User: The target is the ribosomal protein S18 acetylase RimI-like enzyme from Nocardiopsaceae.

Target sequence: MTTVRPARSDDARAMSEIFHAAAAVGWAHFLPGGELAAEPLRPEVYAAALRAPEVTVFAAEHGGRVVGFAVTRESQDGDADRGVAELHMLYVHPDAWGGGAARLLMAQALAHFRSGGYAEATLWTAVDNHRPRAFYERHGWVPDGTRRSKTRFGVTFTELRYRTAP

Starting minibinder sequence: SFKARAREVFRRESARRGLRPRGGVRLVQLDPELSVVVAEAGDYRFLFMERDGHINVVPLKGFTEQELLAFGYLLNLH

This is the structural model for those sequences.
């Protein structure tokens, strides 16, 4: 049984491991796989997020282990009015893909946005991030026409912004 | 420049909050592709980020500089 709960301070290392594994598998077709695999774990990054009132973090558990997480916040995009949320991160460990954790985390994030009174929510994802894009579209997100460039490991790629009414 | 615009925002935001600056703003390189600006006023540390020509500010109480920089790194992940 997979369940979702608010993340706790002792989830920070698991979150770092999940992001590393998910990026190494999910981004290797448009970013250098060797560089992705060589990235260090950064548990201090997630520990800081868990203390910051700016974000709200959810963890997905299966069999007593954290297998996924979501980071939510208010949008900081320059064209955002008040009342726009952002799904900043949503990651599931590759060993748990297809087990429902992403769906449960998405449902929790959207419920959180509804209870917070947000009229809209946005997320950014790479054009080439095909598997997550299909997932977002199945859950009611649509591209809003906004694009930006991002550079990682010396590779420049395009991101799309997706939008939904939670 | 990003640093200069962040200094202006810091002056305005610290004043609006009634916080006394404890020095100026500093540009910090988090990695080759990512810079932030940090500053202090009262018991707060301020994190400034540039996004599409726009300055975002996050004032945080009770964070060390290392924690503030770590949070800045997270806000630039996806």
């Amino acid at each position: 049984m997979t369940t979702v709960r608010p993340a706790r301070s002792d989830d920070a290392r698991a979150m770092s491991e999940i992001f590393h594994a998910a990026a190494a598998v999910g981004w290797a077709h448009f970013l250098p796989g060797g560089e992705l695999a060589a990235e260090p774990l950064r548990p201090e990054v997630y520990a800081a997020a868990l203390r910051a009132p700016e974000v709200t973090v959810f963890a997905a558990e299966h069999g007593g282990r954290v297998v996924g997480f979501a980071v939510t916040r208010e949008s900081q995009d320059g064209d955002a009015d008040r009342g726009v949320a952002e799904l900043h991160m949503l990651y599931v460990h590759p060993d748990a893909w297809g087990g429902g954790a992403a769906r449960l985390l998405m449902a929790q994030a959207l419920a959180h946005f509804r209870s917070g009174g947000y009229a809209e929510a946005t997320l950014w994802t790479a054009v080439d991030n095909h598997r997550p894009r299909a997932f977002y579209e199945r859950h009611g997100w649509v591209p809003d026409g906004t694009r930006r460039s991002k550079t990682r490991f010396g590779v420049t790629f395009t991101e799309l912004r997706y939008r939904t009414a939670p | 420049s990003f640093k200069a615009r962040a200094r202006e925002v810091f002056r305005r935001e610290s004043a609006r909050r009634g916080l006394r600056p404890r020095g100026g703003v500093r540009l910090v390189q988090l990695d080759p592709e990512l810079s932030v600006v940090v500053a202090e006023a009262g018991d707060y540390r301020f994190l400034f980020m540039e996004r599409d020509g726009h300055i975002n500010v996050v004032p945080l109480k009770g964070f060390t500089e290392q924690e503030l920089l770590a949070f800045g790194y997270l806000l630039n992940l996806h």

All structures and binding outcomes here are computed predictions, not experimental measurements.

What does the binder replacement F63Q do?

Expert: It is predicted to destabilize the complex greatly. The binder's F63, in a loop, rests against target R51 and A52, while the glutamine variant cannot be placed reliably on the target. A smaller, polar side chain probably makes a poor substitute for the ring. The starting sequence remains the best design so far.

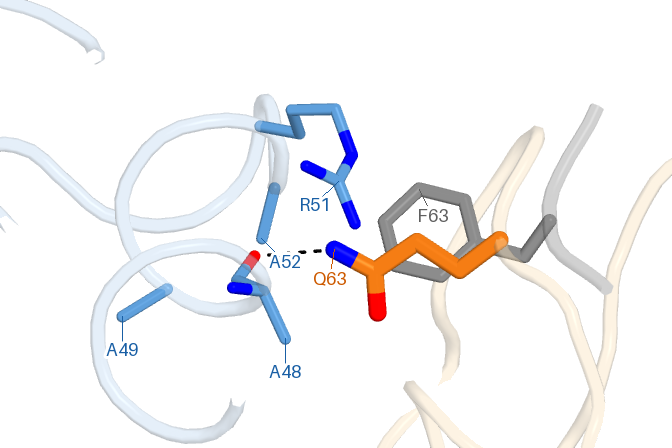
F63Q near target A48, A49, R51 and A52, with the old side chain gray, the new one orange and target residues blue. The close-ups each come from a single predicted structure, whose polar contacts are dashed; the discussion ignores those that don't recur across predictions.

User: What about L74W, in the binder's second helix?

Expert: This is predicted to destabilize the complex severely. Leucine sits among target V45, Y46, A49 and M89, and its backbone hydrogen-bonds to H88. Tryptophan also reaches target V55 and V71, but that bond disappears, as do the binder's links to target E86, E44 and the Q76 backbone. The bulky ring may fit only by shifting its neighbors.

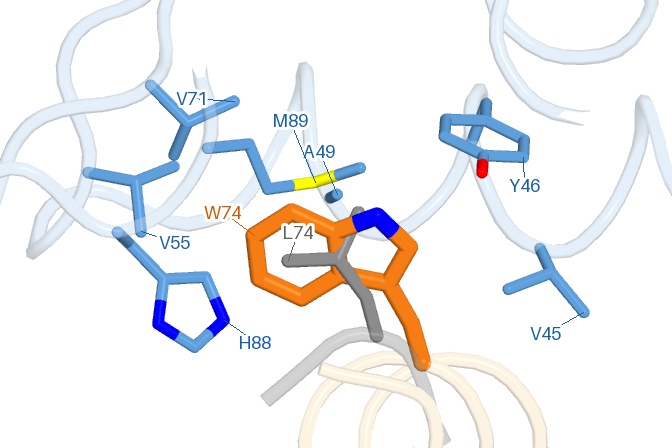
L74W among target V45, Y46, A49, V55, V71, H88 and M89.

User: And L74I?

Expert: Isoleucine is predicted to destabilize the complex, so leucine stays. It keeps the same partners, and binder H78 even gains a hydrogen bond to the target's W124 backbone. The contacts do not explain the loss, though branching close to the backbone generally suits helices less well.

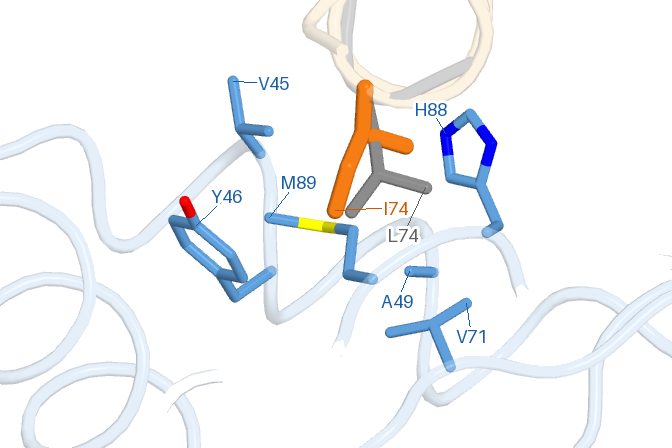
L74I among target V45, Y46, A49, V71, H88 and M89.

User: How does L75E fare?

Expert: The replacement is predicted to destabilize the complex sharply and is dropped. Binder L75 lies against target R73, and with glutamate no dependable bound arrangement emerges. An acid beside an arginine looks attractive, but this spot seems to need nonpolar contact.

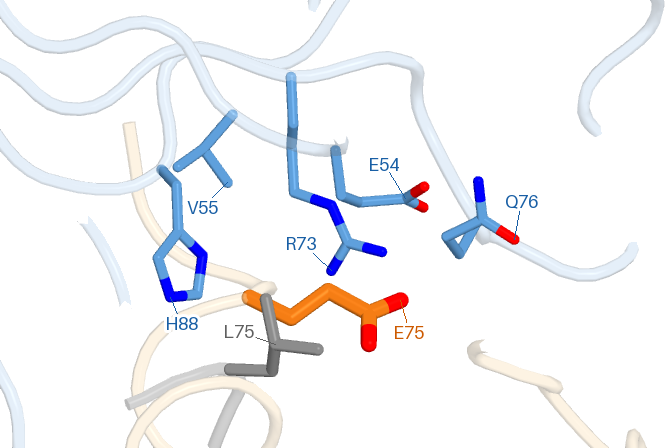
L75E, laid onto the earlier design's pose, near target E54, V55, R73, Q76 and H88.

User: What happens with G62D?

Expert: It is predicted to stabilize the complex, giving a new best design so far. The glycine backbone in this binder loop hydrogen-bonds to target R51, which the aspartate only grazes. The binder's own R51 also loses its salt bridge to target E86. These contacts do not account for the gain, although aspartate might restrain a flexible loop.

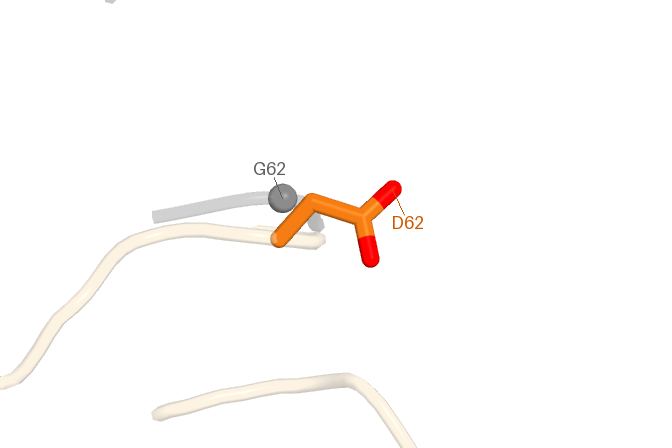
G62D, with no target residue close enough to be drawn.

User: With D62 in place, what does F71M do?

Expert: Predicted stability is about unchanged, and F71 is kept. In the binder's second helix, it covers target A48, A49, A52 and V55, whereas methionine meets only A48 and A52. Binder Y73 also loses its hydrogen bond to target R42, and binder L74 its contact with M89. Even so, a flexible hydrophobic side chain appears adequate here.

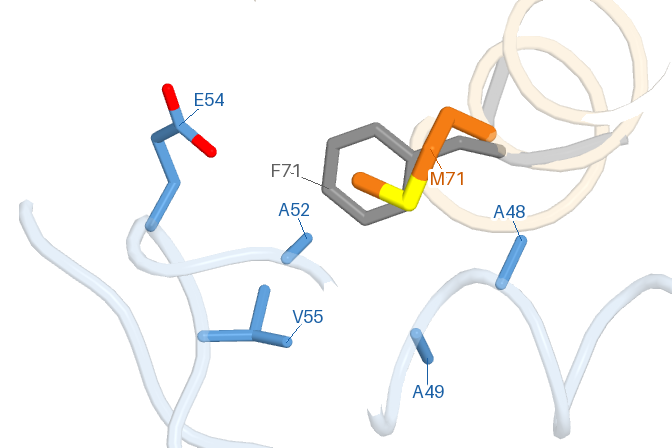
F71M beside target A48, A49, A52, E54 and V55.

User: What about E67Y?

Expert: Tyrosine is predicted to destabilize the complex greatly, and E67 stays. This glutamate in the binder's second helix forms a salt bridge with target R51, and the variant has no convincing docked position. Losing the charge pair is a likely cause, though the added bulk could contribute.

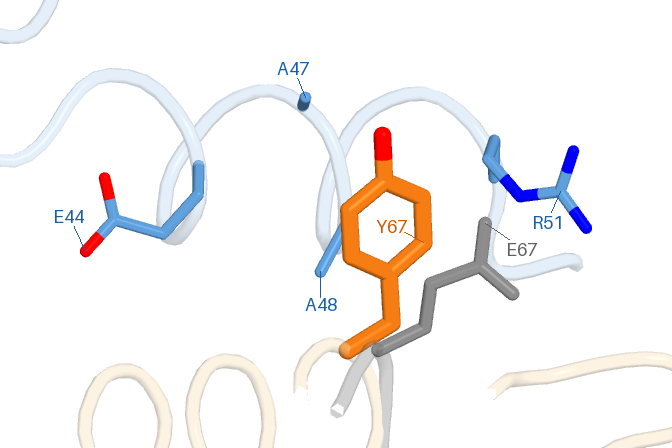
E67Y near target E44, A47, A48 and R51.

User: How does L74F compare?

Expert: It is predicted to stabilize the complex and joins D62 in the best design so far. Phenylalanine keeps leucine's nonpolar partners and extends to target V71. The backbone hydrogen bond to target H88 now comes from binder L75. Binder F71 gains contact with target E54 and binder L77 with Y46, while binder A70 leaves E44. The flat ring probably fills the pocket more fully without crowding it.

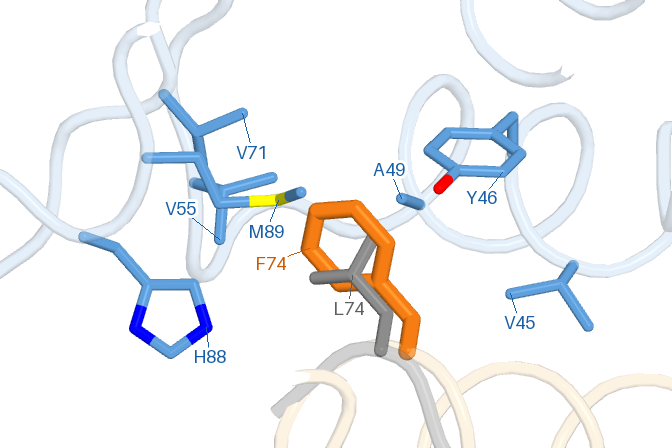
L74F among target V45, Y46, A49, V55, V71, H88 and M89.

User: And F74W?

Expert: A large destabilization of the complex is predicted, so F74 remains. Tryptophan touches the same target residues plus H88, and binder L77 and H78 find new partners. However, binder F71, Y73 and L75 lose their packing against target V55, V45 and R73, respectively. As before, the larger ring seems to unseat its surroundings.

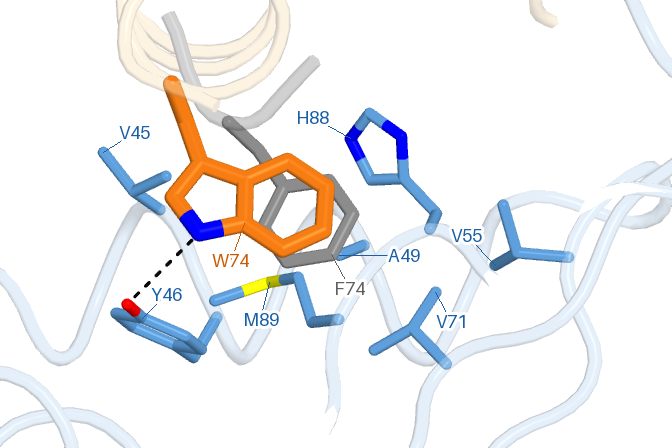
F74W among target V45, Y46, A49, V55, V71, H88 and M89.

User: What does N56F do, in the binder's fourth strand?

Expert: It is predicted to destabilize the complex and is not kept. Both side chains lie against target Q76, so the contacts offer no clear explanation. A small amide, able to hydrogen-bond, may suit this polar loop better than a hydrophobic ring.

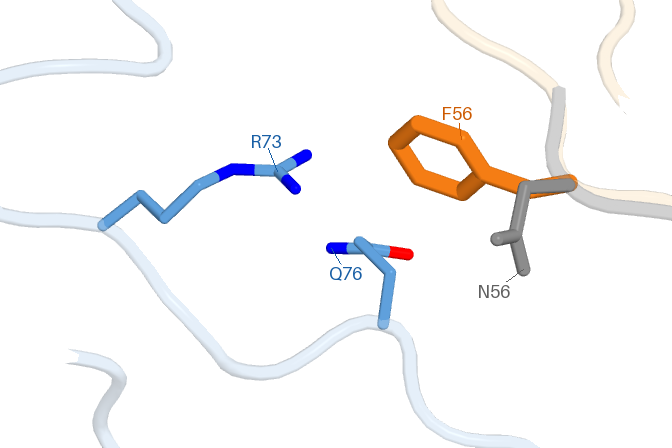
N56F beside target R73 and Q76.

User: What about L77R?

Expert: The complex is predicted to be about as stable as before, and L77 stays. Near the end of the binder's second helix, leucine contacts target F19 and Y46. Arginine instead lies against the like-charged target R152 and makes a backbone hydrogen bond with it, while binder positions 75, 76 and 78 lose theirs. Binder H78 takes over F19 and Y46, which may compensate.

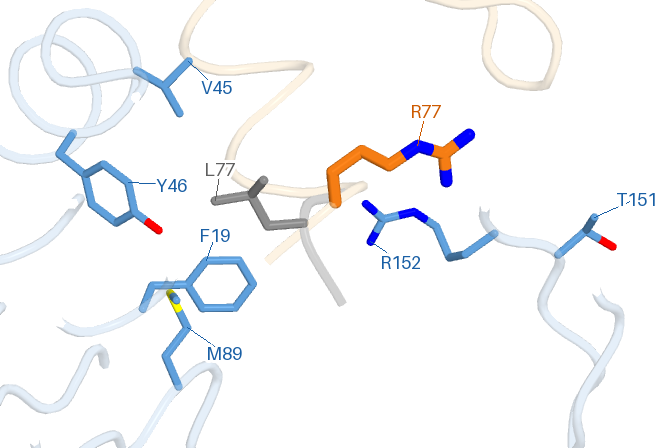
L77R near target F19, V45, Y46, M89, T151 and R152.

User: And E33S?

Expert: This is predicted to leave stability essentially unchanged, so E33 is retained. From a binder loop, the glutamate touches target T151 and hydrogen-bonds to the G154 backbone. Serine makes no lasting contact, suggesting that those interactions contribute little.

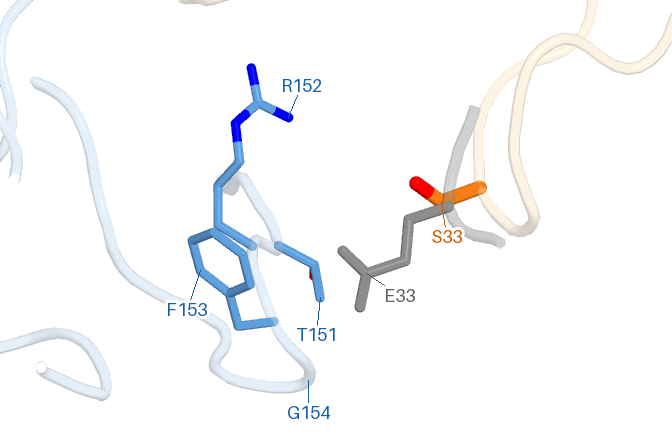
E33S near target T151, R152, F153 and G154.

User: What happens when E67Y is combined with N76R?

Expert: The pair is predicted to destabilize the complex severely and is discarded. Before the change, binder E67 pairs with target R51, and binder N76 has a backbone hydrogen bond with target R152. Afterward, the binder's placement is uncertain. E67Y is similarly damaging alone, so this trial says little about N76R.

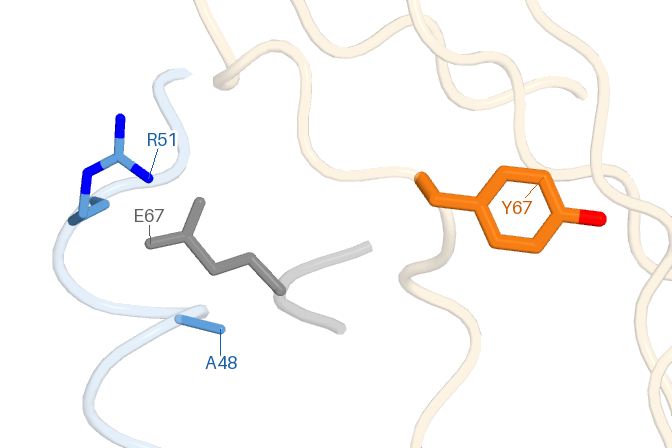
E67Y, laid onto the earlier design's pose, near target A48 and R51.

User: How about F63Y with L75K?

Expert: Together they are predicted to destabilize the complex greatly, and neither is kept. Binder F63 normally meets target R51 and A52, while binder L75 meets target R73 and H88. The variant yields no trustworthy bound structure. Both replacements add polarity, and lysine would bring a positive charge near R73, but their effects cannot be separated.

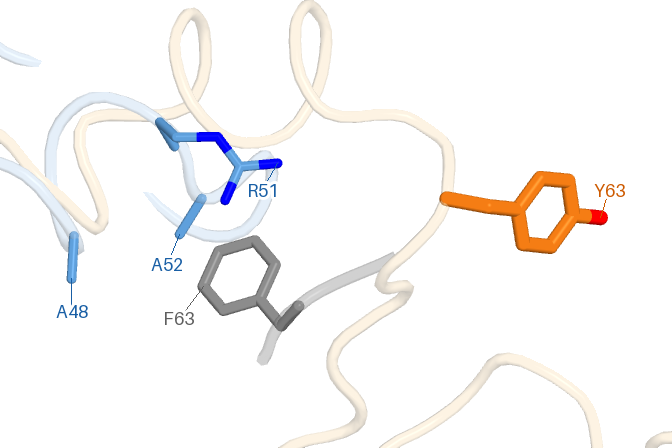
F63Y, laid onto the earlier design's pose, near target A48, R51 and A52.

User: What do V58S and A70N do together?

Expert: They are predicted to stabilize the complex, and both enter the best design so far. In the binder's fourth strand, valine merely leans on target E54, whereas serine hydrogen-bonds to it. In the second helix, asparagine keeps alanine's contact with target V45 and adds E44. Neutral polar groups plausibly suit these acidic neighbors, though neither replacement can be credited individually.

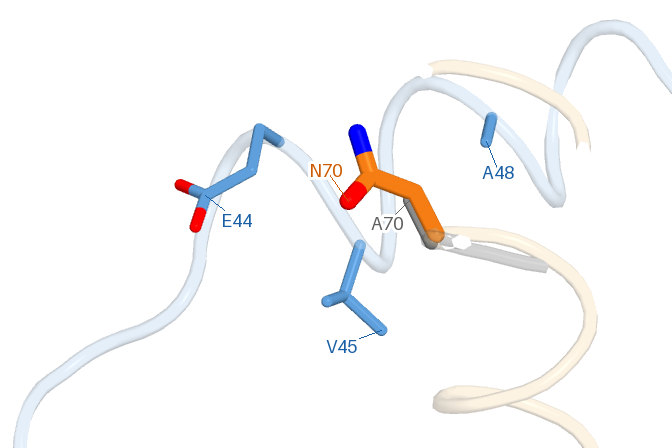
A70N beside target E44, V45 and A48.

User: What about F74L with H78I?

Expert: This combination is predicted to destabilize the complex and is set aside. Leucine gives up the ring's packing against target V71 and H88, though its backbone bonds to H88. At the binder's tip, histidine touches target M89 and hydrogen-bonds to Y91. Isoleucine trades these for W27, keeping the backbone bond to K150. The earlier preference for F74 suggests that leucine contributes to the loss, leaving the role of H78I uncertain.

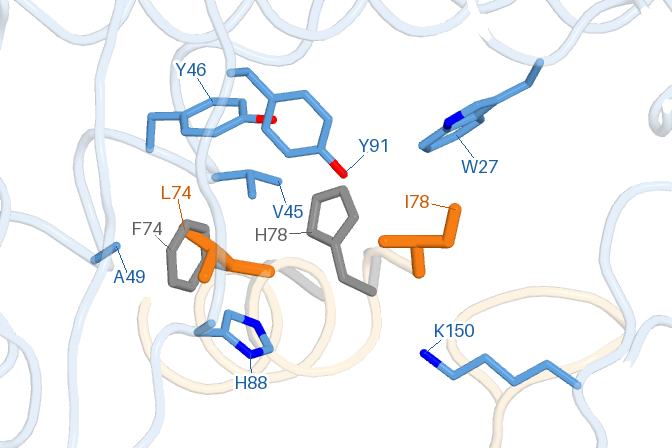
H78I and F74L near target W27, V45, Y46, A49, H88, Y91 and K150.

User: And N70E with F71W?

Expert: These are predicted to destabilize the complex sharply, so N70 and F71 stay. Glutamate keeps asparagine's partners but puts a negative charge beside target E44. Tryptophan loses the contact with target A48, and binder L75 loses its backbone bond to H88, although binder L60 gains target P53. Repulsion, crowding or both could be responsible.

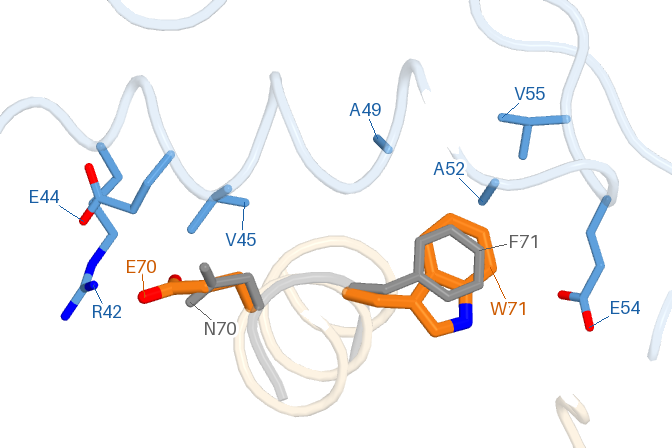
F71W and N70E near target R42, E44, V45, A49, A52, E54 and V55.

User: What do the binder replacements R51Q and D62G do?

Expert: Little change in stability is predicted, and the best design so far stands. Binder R51, in the third strand, sits near the like-charged target R73 and R148, whereas glutamine only brushes Q76 and R148. D62 has no persistent target contact, and glycine just skims target R51. Binder E33 regains its bond to the target's G154 backbone. Relief of repulsion might offset the loss of D62, but the pair does not establish that.

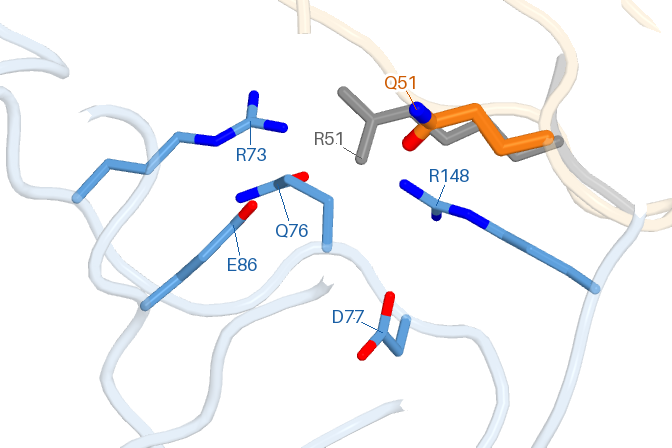
R51Q near target R73, Q76, D77, E86 and R148.

User: Which design is best overall?

Expert: The one carrying V58S, G62D, A70N and L74F. It is predicted to form a far more stable complex than the starting design, with a confidently modelled interface.

Final sequence: SFKARAREVFRRESARRGLRPRGGVRLVQLDPELSVVVAEAGDYRFLFMERDGHINVSPLKDFTEQELLNFGYFLNLH

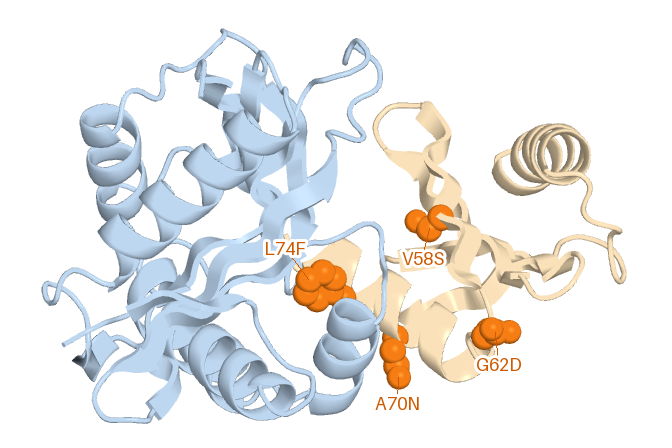
The whole final complex, with the target pale blue, the binder pale orange and side chains that differ from the start as orange spheres.

User: What does this target want from a binder?

Expert: The predictions favor a hydrophobic face on the binder's second helix, set against the target helix carrying V45, Y46, A48 and A49. Binder position 74 does best with phenylalanine, which reaches target V71, H88 and M89. Leucine and isoleucine do less well there, and tryptophan much less. Position 71 accepts phenylalanine or methionine.

Around that core, the predictions favor binder F63 against target R51 and A52, binder E67 pairing with target R51, and binder L75 against target R73. At the edges they favor small polar residues: binder N56 by target Q76, and binder S58 and N70, supported only as a pair, by target E54 and E44. Aspartate at binder position 62 helps for reasons the contacts leave open, while positions 33 and 77 tolerate the replacements tried.

The changes to avoid, by these predictions, are tryptophan at 74, glutamine at 63, tyrosine at 67, glutamate at 75 and phenylalanine at 56. The pairs F63Y with L75K and N70E with F71W are also strongly disfavored, without showing which member is responsible.